# Fitting an antibody to the charged face of an ABM domain

A protein surface crowded with charges poses a difficult chemical problem. Its polar groups are already well served by water, so a binder must replace that water with suitably placed partners while finding some nonpolar surface to cover. The target here, an ABM domain-containing protein from Actinomycetota, offered such a site: helices bearing both acids and arginines, next to a loop of glutamine, proline and phenylalanine. All structures and effects on binding described below came from computational prediction, with no laboratory measurement behind them.

Target sequence: MIIRVTDTAIDPEDLERCTRMLKDHITPALASLSGSRGIEIHVRVDESHGDLVEVAVVSRWDHRDAMELAVRSDEYTDAMAELRPLFQQAPIVRIFELVD

Starting antibody Fv: VH: DVQLQESGPSLVKPSQTLSLTCSVTGDTSNFRKWSWIRKFPGNRLEYMGFVRKDGSAEYNPSLKSRISITRDTSKNQYYLDLNSVTTEDTATYYCANWELDYWGQGTLVTVSA VL: DIVLTQSPATLSVTPGNSVSLSCRASQSVDAVVHWYQQKSHESPRLLIKYTKKLESGIPSRFSGSGSGTDFTLSINSVETEDFGMYFCQQDQFGPITFGGGTKLEIK

The two are predicted to dock like this:
């Protein structure tokens, strides 16, 4: 199982808009493909970037090919283009393999 | 629409601080972050860093010890200070929004003794 | 840092012919590559974002393709106004980086 984590910081005033766009556009774009096994949106609550709020999208995949197809899709990239002005830093992307 | 304009000296001596101003006009309501980019002789582009709405900044690690990007919220102005310049800092300097779809005209800064 | 390698460094073409410009990333940046044109004495102009999404006002003879590590900007039937520098740029991973550029010049 492959886990993708995409993390950035958001201005608090944009947080509700950001999370709504993630739910309405990013989640369906990632969930629609064969091999998608779950998508979660995380808002960090312990340490902060000063006044900024850390937000992450965590997605689970049967294999890397399914993940790559999803994040290269028009649906995903259209949504990311609209979200990009809200990012307060370049997103950090990490890809993990689940160890059981 | 927004317009960006760089201003500052065109000639700086080695070891001095290069200081530039970016003045932004037009509707800035959808713009939160402002970048500095430079183009060296030979056409190589280098992203220098950006400043956020709250005044915090992020810098290219290659410049981190020498660069400061700041803002004046009341003037819609953004500032680049590059310390301890050498002739290798000769470049055309641009300001832009963070998304890099609106750019200033650029200003050539020559570092020469 | 992600290194973007553009090739060729210079491309000579007769107006009316078609060309393709290459951008190769040192690791996968998925689809997060943008293309800029810079003519002499002008600032860079965004042509394409996210590999293939043509910006408003850019002629349809420009197109982009690729994914992962290999990206291409194509110009069908090059016009005299198209000569200049072309840069690819990625912001999938910080810091933002640019390719070394391809100069498109008249043959």
């Amino acid at each position: 199982m492959i886990i993708r984590v995409t993390d950035t910081a958001i201005d608090p005033e944009d947080l509700e808009r950001c999370t709504r766009m993630l739910k309405d556009h990013i989640t369906p774009a990632l969930a629609s493909l064969s091999g998608s096994r779950g998508i979660e949106i995380h808002v960090r609550v312990d340490e902060s970037h000063g006044d900024l709020v850390e937000v992450a999208v965590v997605s689970r995949w049967d294999h890397r090919d399914a993940m790559e197809l999803a994040v290269r899709s028009d649906e995903y990239t259209d949504a990311m283009a609209e979200l990009r002005p809200l990012f307060q830093q370049a997103p950090i992307v990490r890809i993990f393999e689940l160890v059981d | 629409d927004v317009q960006l304009q760089e201003s500052g000296p065109s000639l700086v001596k080695p070891s001095q601080t290069l200081s530039l101003t970016c003045s932004v006009t037009g509707d800035t309501s959808n713009f939160r972050k402002w970048s500095w980019i430079r183009k060296f002789p030979g056409n190589r582009l280098e992203y220098m860093g950006f400043v956020r709405k709250d005044g915090s900044a992020e810098y290219n690690p290659s410049l981190k010890s020498r660069i400061s990007i700041t803002r004046d919220t009341s003037k819609n102005q953004y500032y680049l200070d590059l310390n301890s310049v050498t002739t290798e800092d000769t470049a055309t300097y641009y300001c832009a929004n963070w998304e890099l779809d609106y750019w200033g005209q650029g200003t050539l800064v020559t570092v020469s003794a | 840092d992600i290194v973007l390698t553009q090739s060729p460094a210079t491309l000579s073409v007769t107006p009316g012919n078609s060309v393709s410009l290459s951008c190769r990333a040192s690791q996968s940046v998925d689809a997060v590559v943008h293309w800029y044109q810079q003519k002499s004495h002008e600032s860079p102009r965004l042509l394409i974002k996210y590999t293939k999404k043509l910006e408003s006002g850019i002629p349809s003879r420009f197109s982009g393709s690729g994914s992962g590590t290999d990206f291409t900007l194509s110009i069908n039937s090059v016009e005299t106004e198209d000569f200049g520098m072309y840069f690819c740029q990625q912001d999938q991973f910080g810091p933002i980086t640019f390719g070394g550029g391809t100069k498109l010049e008249i043959k």

Binder residues are marked HC (heavy chain) or LC (light chain), and unmarked residues belong to the target. Numbering runs sequentially along each chain. In the starting model, the LC lay along the helices around R72, D78 and R84, while the HC met E13, D14 and the loop around Q88. Each variant was built on the running best and compared with it.

## Salt bridges and aromatic contacts across both chains

The first variant, LC D30R + LC D91L + LC F93L, was strongly disfavored by the calculation. LC D30 had formed salt bridges with R4 and R72, and LC D91 with R84, whereas LC F93 had no steady contact. No reliable pose emerged for the variant. Putting a positive charge among arginines and taking away the acid beside R84 were both plausible causes.

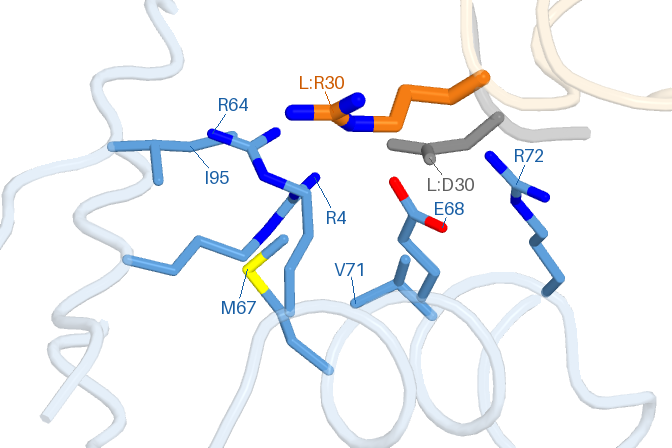
LC D30R laid onto the earlier pose near R4, V71 and R72, with the old side chain gray, the new one orange and target residues blue. Throughout, dashed lines are the polar contacts of just the one model drawn; the text goes by what most predictions agree on, which may be fewer bonds.

HC R32E + HC R52G + HC E58T was predicted to bind far more weakly, and the model could not place it with confidence. HC R32 had paired with E13 and D14, which a glutamate might repel. HC R52 had hydrogen-bonded to the Q88 backbone, and HC E58 had only grazed Q88 and Q89. Their separate effects could not be untangled.

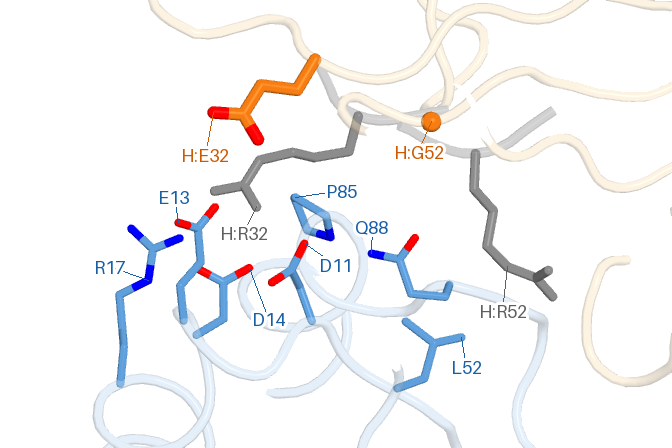
HC R32E and HC R52G with E13, D14, R17 and Q88.

The calculation also heavily disfavored HC W98N + LC D30W + LC Q92Y, leaving its pose uncertain. The small, polar asparagine replaced a broad ring that had rested on R84 and F87. Meanwhile, the acid facing R4 and R72 disappeared, and a bulky tyrosine replaced the lightly engaged LC Q92. Any of these could have contributed.

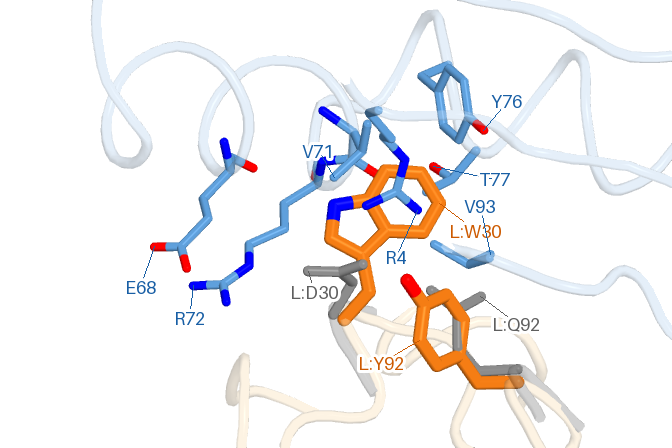
LC D30W and LC Q92Y laid onto the earlier pose near R4, R72 and V93.

For HC E99R + LC D30S + LC K52S, predicted binding was much weaker, with no dependable pose. The serines removed the charges that paired LC D30 with R4 and R72, and LC K52 with D74. Replacing HC E99, which lay against P85, may also have brought a positive charge too close to R84.

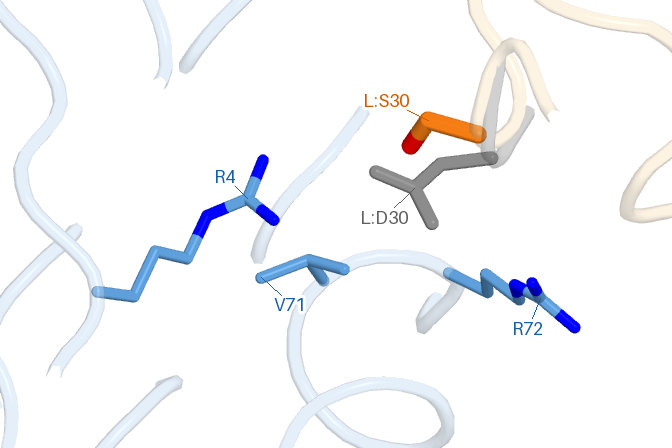
LC D30S laid onto the earlier pose beside R4, V71 and R72.

HC W98Y + LC K52R + LC D91S was sharply disfavored and yielded no convincing complex. Tyrosine kept an aromatic ring for R84 and F87, and arginine kept a positive charge for D74, but serine could not replace the salt bridge to R84. That loss was a reasonable suspect, although conservative edits can also spoil a close fit. The starting design remained the running best.

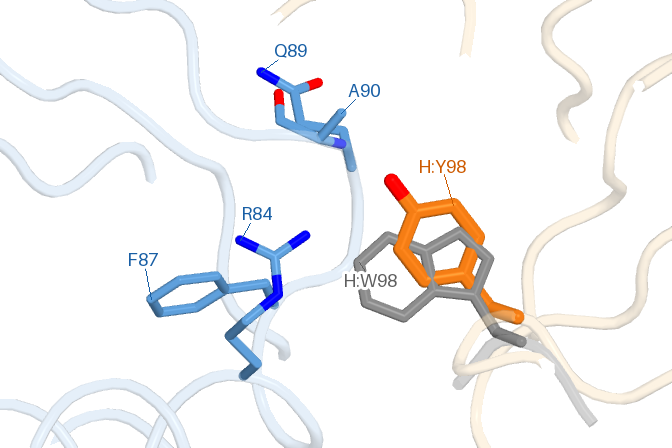
HC W98Y with R84, F87, Q89 and A90.

## The LC loops, from R72 to V93

LC S28N left predicted binding essentially unchanged. Asparagine hydrogen-bonded to R72 just as serine had, suggesting that either small polar side chain could do this job. The edit was not carried forward.

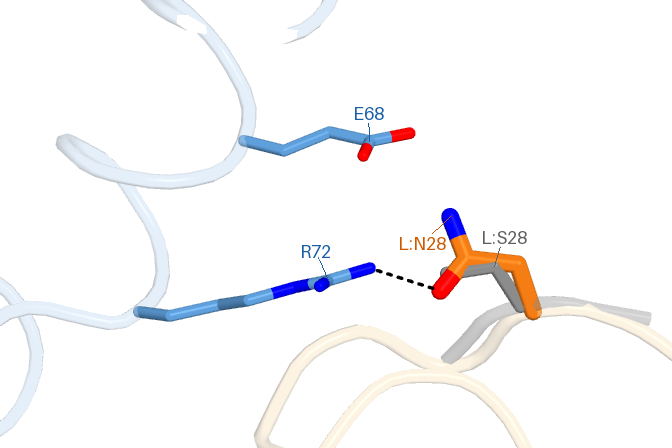
LC S28N beside E68 and R72.

On its own, LC Y50N was predicted to bind much more weakly. The tyrosine had covered T77, M80 and A81, a comparatively nonpolar patch between the helix's charges, and without it the model found no trustworthy pose. Asparagine was probably too short and too polar to cover that surface.

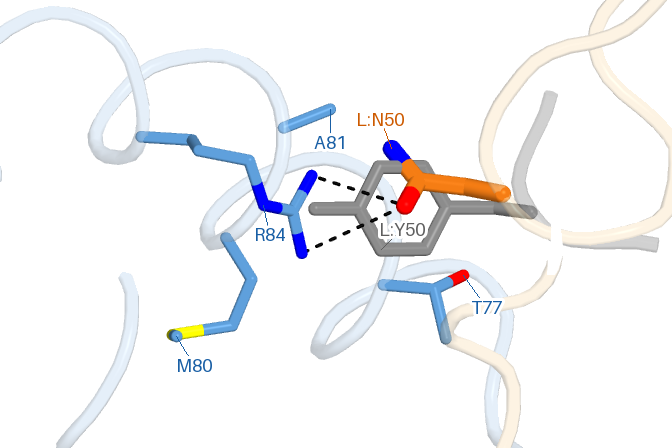
LC Y50N with T77, M80, A81 and R84.

HC T28P + LC Q92L + LC F93Y was favored by the calculation and became the running best. The edited residues themselves touched little: HC P28 made no steady contact, LC L92 brushed P91 and V93, and LC Y93 just reached V93. Elsewhere, HC W98 gained packing against Q89, and LC D91 added packing and a backbone hydrogen bond to R84. The loops may have settled into a better fit, but no single edit could be credited.

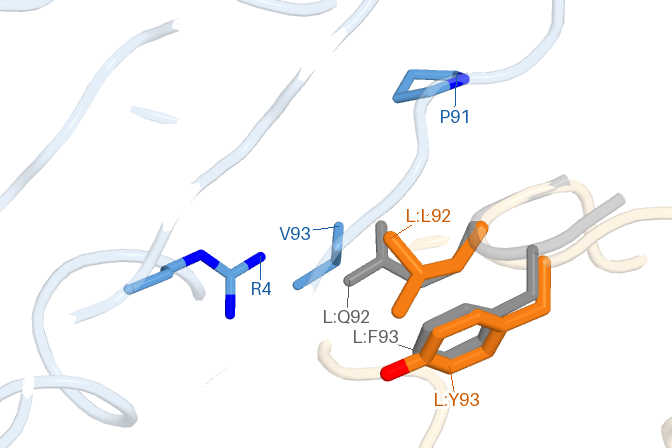
LC Q92L and LC F93Y near R4, P91 and V93.

## CDR-H3 and the stretch from R84 to A90

The model predicted far weaker binding for HC E58Y + HC W98F + LC A31S and could not settle on a pose. HC W98 now lay against Q89 and A90, and phenylalanine would offer them a smaller ring. HC E58 had only skimmed Q89, as LC A31 had R72 and T77, though such light contact did not guarantee room for a different side chain.

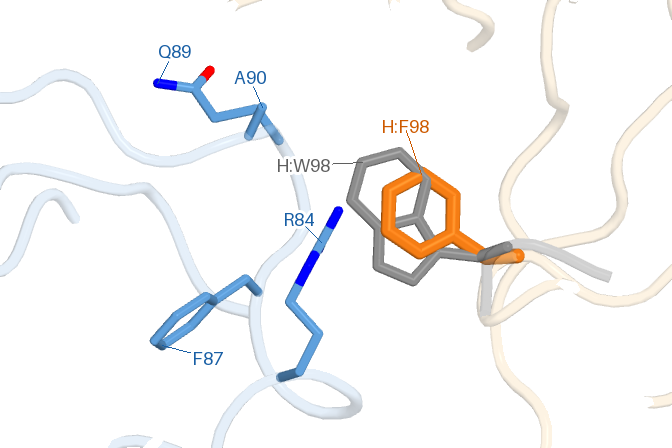
HC W98F with R84, F87, Q89 and A90.

HC E99L was disfavored. Leucine kept the contact with P85 and added packing and a backbone hydrogen bond to R84. However, HC K33 exchanged its hydrogen bonds to the P85 and F87 backbone for one to Q88, and HC R52 lost its bond to the Q88 backbone. The local gain seemed to come at the expense of the neighboring polar network.

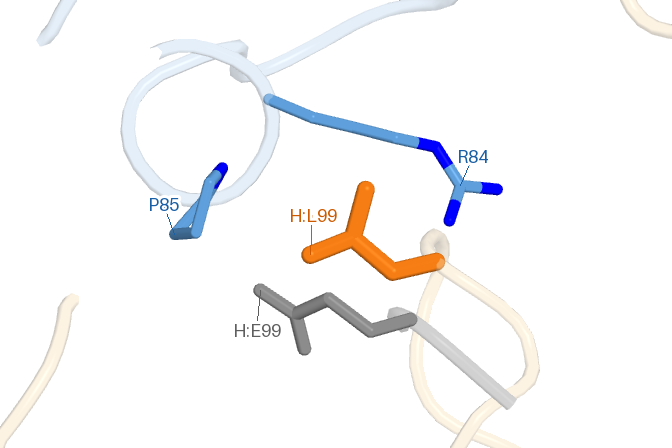
HC E99L beside R84 and P85.

With HC E99F, the predicted weakening was large, and no credible pose remained. Like leucine, phenylalanine removed a negative charge near R84, and its rigid ring may also have crowded P85. Together, these variants suggested that the position suited glutamate better than a hydrophobic residue, even though HC E99 formed no salt bridge.

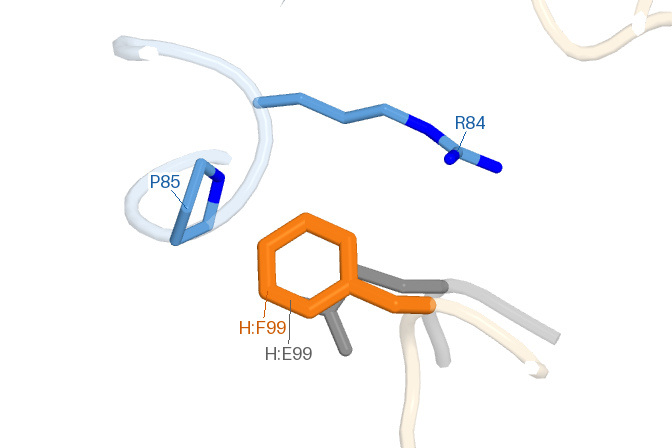
HC E99F beside R84 and P85.

## CDR-L1 and CDR-L2 along the helix

LC A31E was strongly disfavored by the calculation. The glutamate packed against R72 and T77, which alanine had scarcely reached, but made no salt bridge. LC D30 lost its own salt bridge to R72, LC Y50 lost its packing on T77, and LC K53 lost its hydrogen bond to T77. The longer side chain apparently displaced better contacts than it supplied.

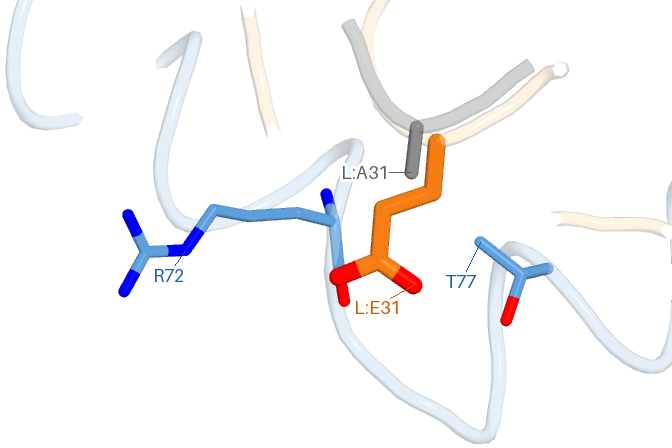
LC A31E with R72 and T77.

LC S28V + LC K53H + LC Y93R was predicted to bind far more weakly, and its placement was unresolved. Valine could not reproduce the side-chain hydrogen bond to R72. Histidine was a doubtful substitute for the lysine that engaged T77 and D78, and arginine brought a charge toward the nonpolar V93. The blame could not be apportioned.

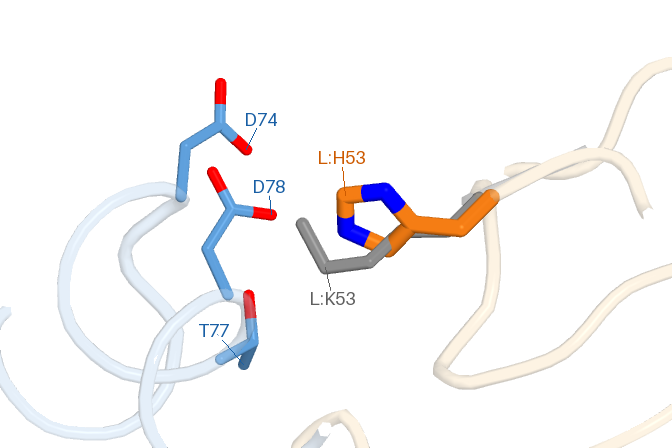
LC K53H laid onto the earlier pose near D74, T77 and D78.

LC D30S, this time alone, greatly weakened predicted binding and left no reliable pose. Serine could still hydrogen-bond, but it lacked the charge that had paired with R4 and R72. Every earlier variant lacking this aspartate had also been heavily disfavored, and the isolated edit supported the inference that the arginine pair needed an acid.

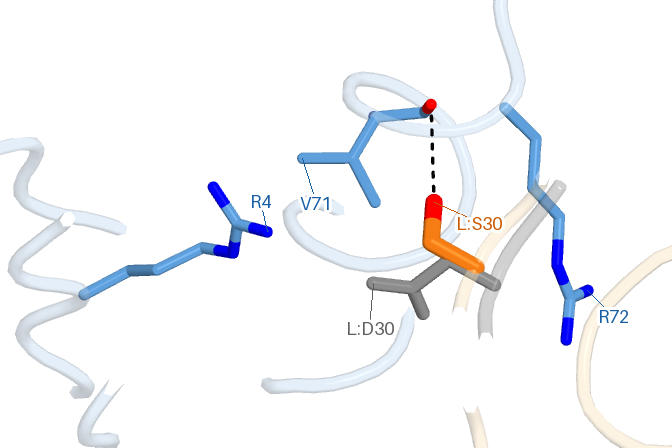
LC D30S with R4, V71 and R72.

## CDR-H1, CDR-H2 and contacts across the site

HC F31S was predicted to bind more tightly and joined the running best. Neither residue made steady contact with the target. Elsewhere, LC A31 gained packing on R72 and LC K53 a salt bridge to D74, while HC R32 lost its salt bridge to E13 and HC K33 its packing on Q88. A small shift of the whole antibody was possible, but the contacts did not explain how the edit would cause it.

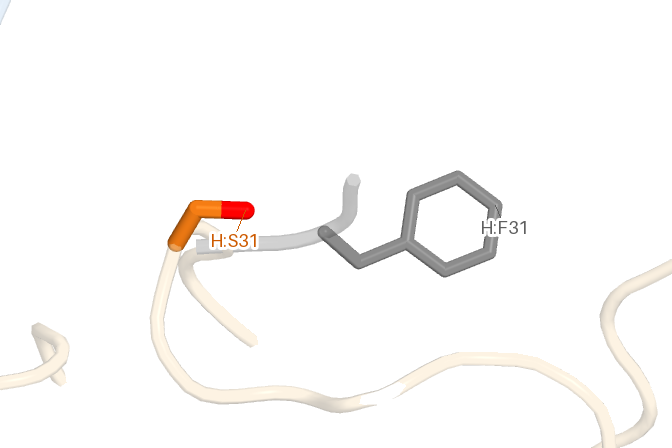
HC F31S, with the earlier binder laid onto the new pose and no target residue close enough to draw.

The calculation strongly disfavored HC K33Y + LC A31W + LC K52H, for which no firm pose was found. The variant removed lysines that had bonded to the P85 backbone and paired with D74. It also put tryptophan where alanine already touched R72. Crowding there would have been consistent with LC A31E, although the lost lysines could have mattered as much.

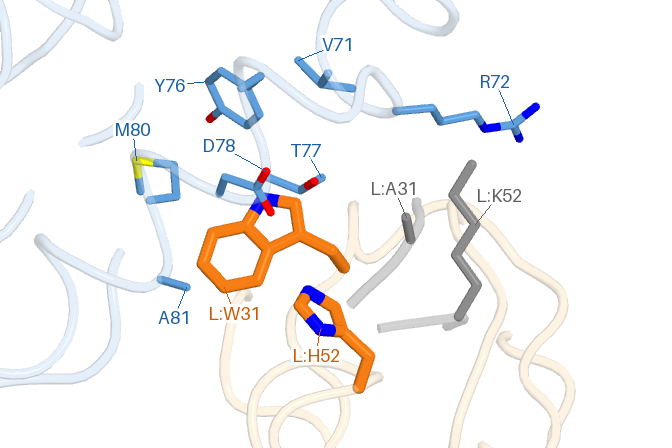
LC A31W and LC K52H near R72, T77 and D78.

HC R52P was favored and became the running best. Proline gave up the arginine's hydrogen bond to the Q88 backbone but still packed against Q88. HC K33 gained packing on F87 and Q88, and HC F50 on Q89, although LC D91 lost some contact with R84. The compact ring may have let the target loop sit closer, or steadied CDR-H2, enough to outweigh the lost bond.

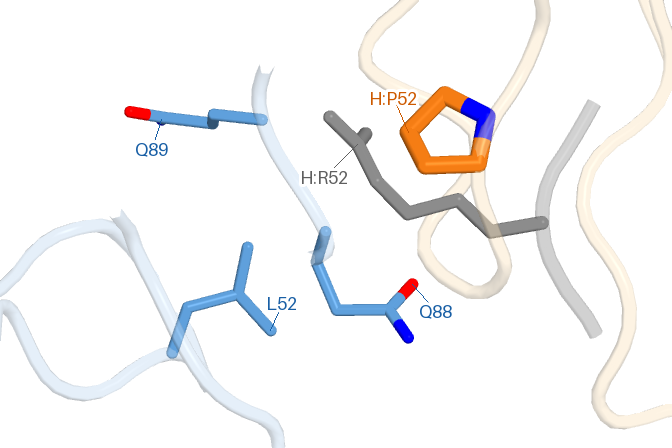
HC R52P with the target's L52, Q88 and Q89.

## The acidic pair D74 and D78

By itself, LC K53H was predicted to bind much more weakly. Lysine had bridged both D74 and D78 and hydrogen-bonded to T77. Histidine, shorter and mostly neutral, hydrogen-bonded to D78 and packed on D78 and A81, but formed neither salt bridge. LC H34 and LC Y50 gained contacts with R84 and M80, while the HC lost contacts with F87 and Q88. The acidic pair seemed to need lysine's charge and reach.

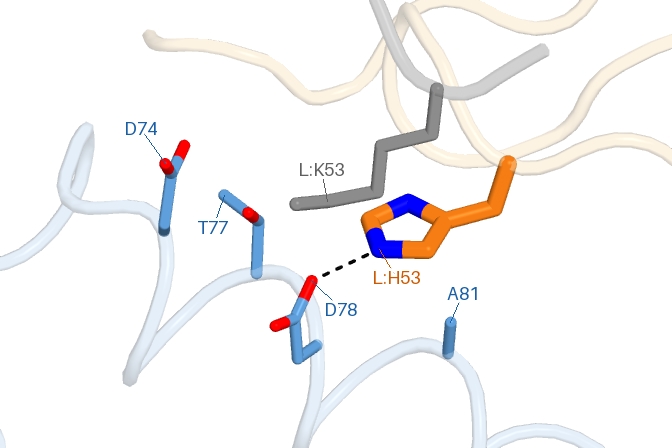
LC K53H with D74, T77, D78 and A81.

## The whole interface

The best design overall carried HC T28P + HC F31S + HC R52P + LC Q92L + LC F93Y. It was predicted to bind far more tightly than the starting antibody, with a confidently modelled interface.

Final antibody Fv: VH: DVQLQESGPSLVKPSQTLSLTCSVTGDPSNSRKWSWIRKFPGNRLEYMGFVPKDGSAEYNPSLKSRISITRDTSKNQYYLDLNSVTTEDTATYYCANWELDYWGQGTLVTVSA VL: DIVLTQSPATLSVTPGNSVSLSCRASQSVDAVVHWYQQKSHESPRLLIKYTKKLESGIPSRFSGSGSGTDFTLSINSVETEDFGMYFCQQDLYGPITFGGGTKLEIK

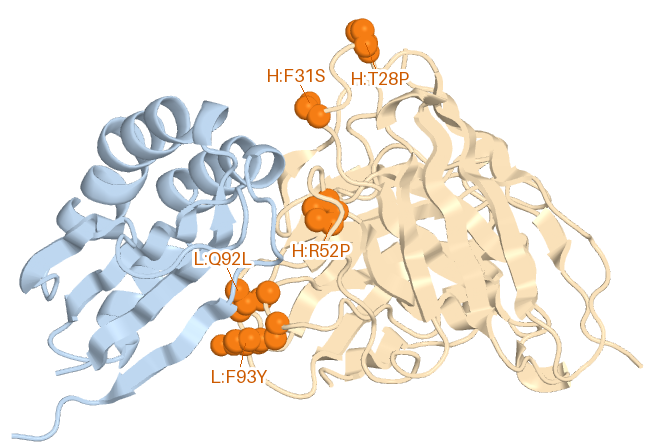
The final complex, with the target pale blue, the binder pale orange and side chains that differ from the start as orange spheres.

## What this target wants from a binder

Along the helices, the predictions favored matched charges around an aromatic contact. Single edits gave the clearest support to an acid at LC D30 for R4 and R72, a long cation at LC K53 for D74 and D78, and a broad ring at LC Y50 over T77 and A81. Position LC 31 appeared to need a small residue, while LC 28 accepted serine or asparagine.

Around the Q88 loop, they favored a compact proline at HC 52 and glutamate over leucine or phenylalanine at HC 99. In the final model, HC W98 covered the stretch from R84 to P91, HC K33 bonded to the loop backbone, LC D91 paired with R84, and LC K52 with D74. These four were only edited in combinations, so their individual importance remained less certain. HC K53 paired with D11 and E13 but was never varied.

The calculation argued against neutralizing LC D30 or LC K53, shrinking LC Y50, or adding packing that dislodged nearby polar bonds. The edits it favored, including serine at HC 31, lay at the margins or refined the fit around Q88, and left the LC salt bridges in place.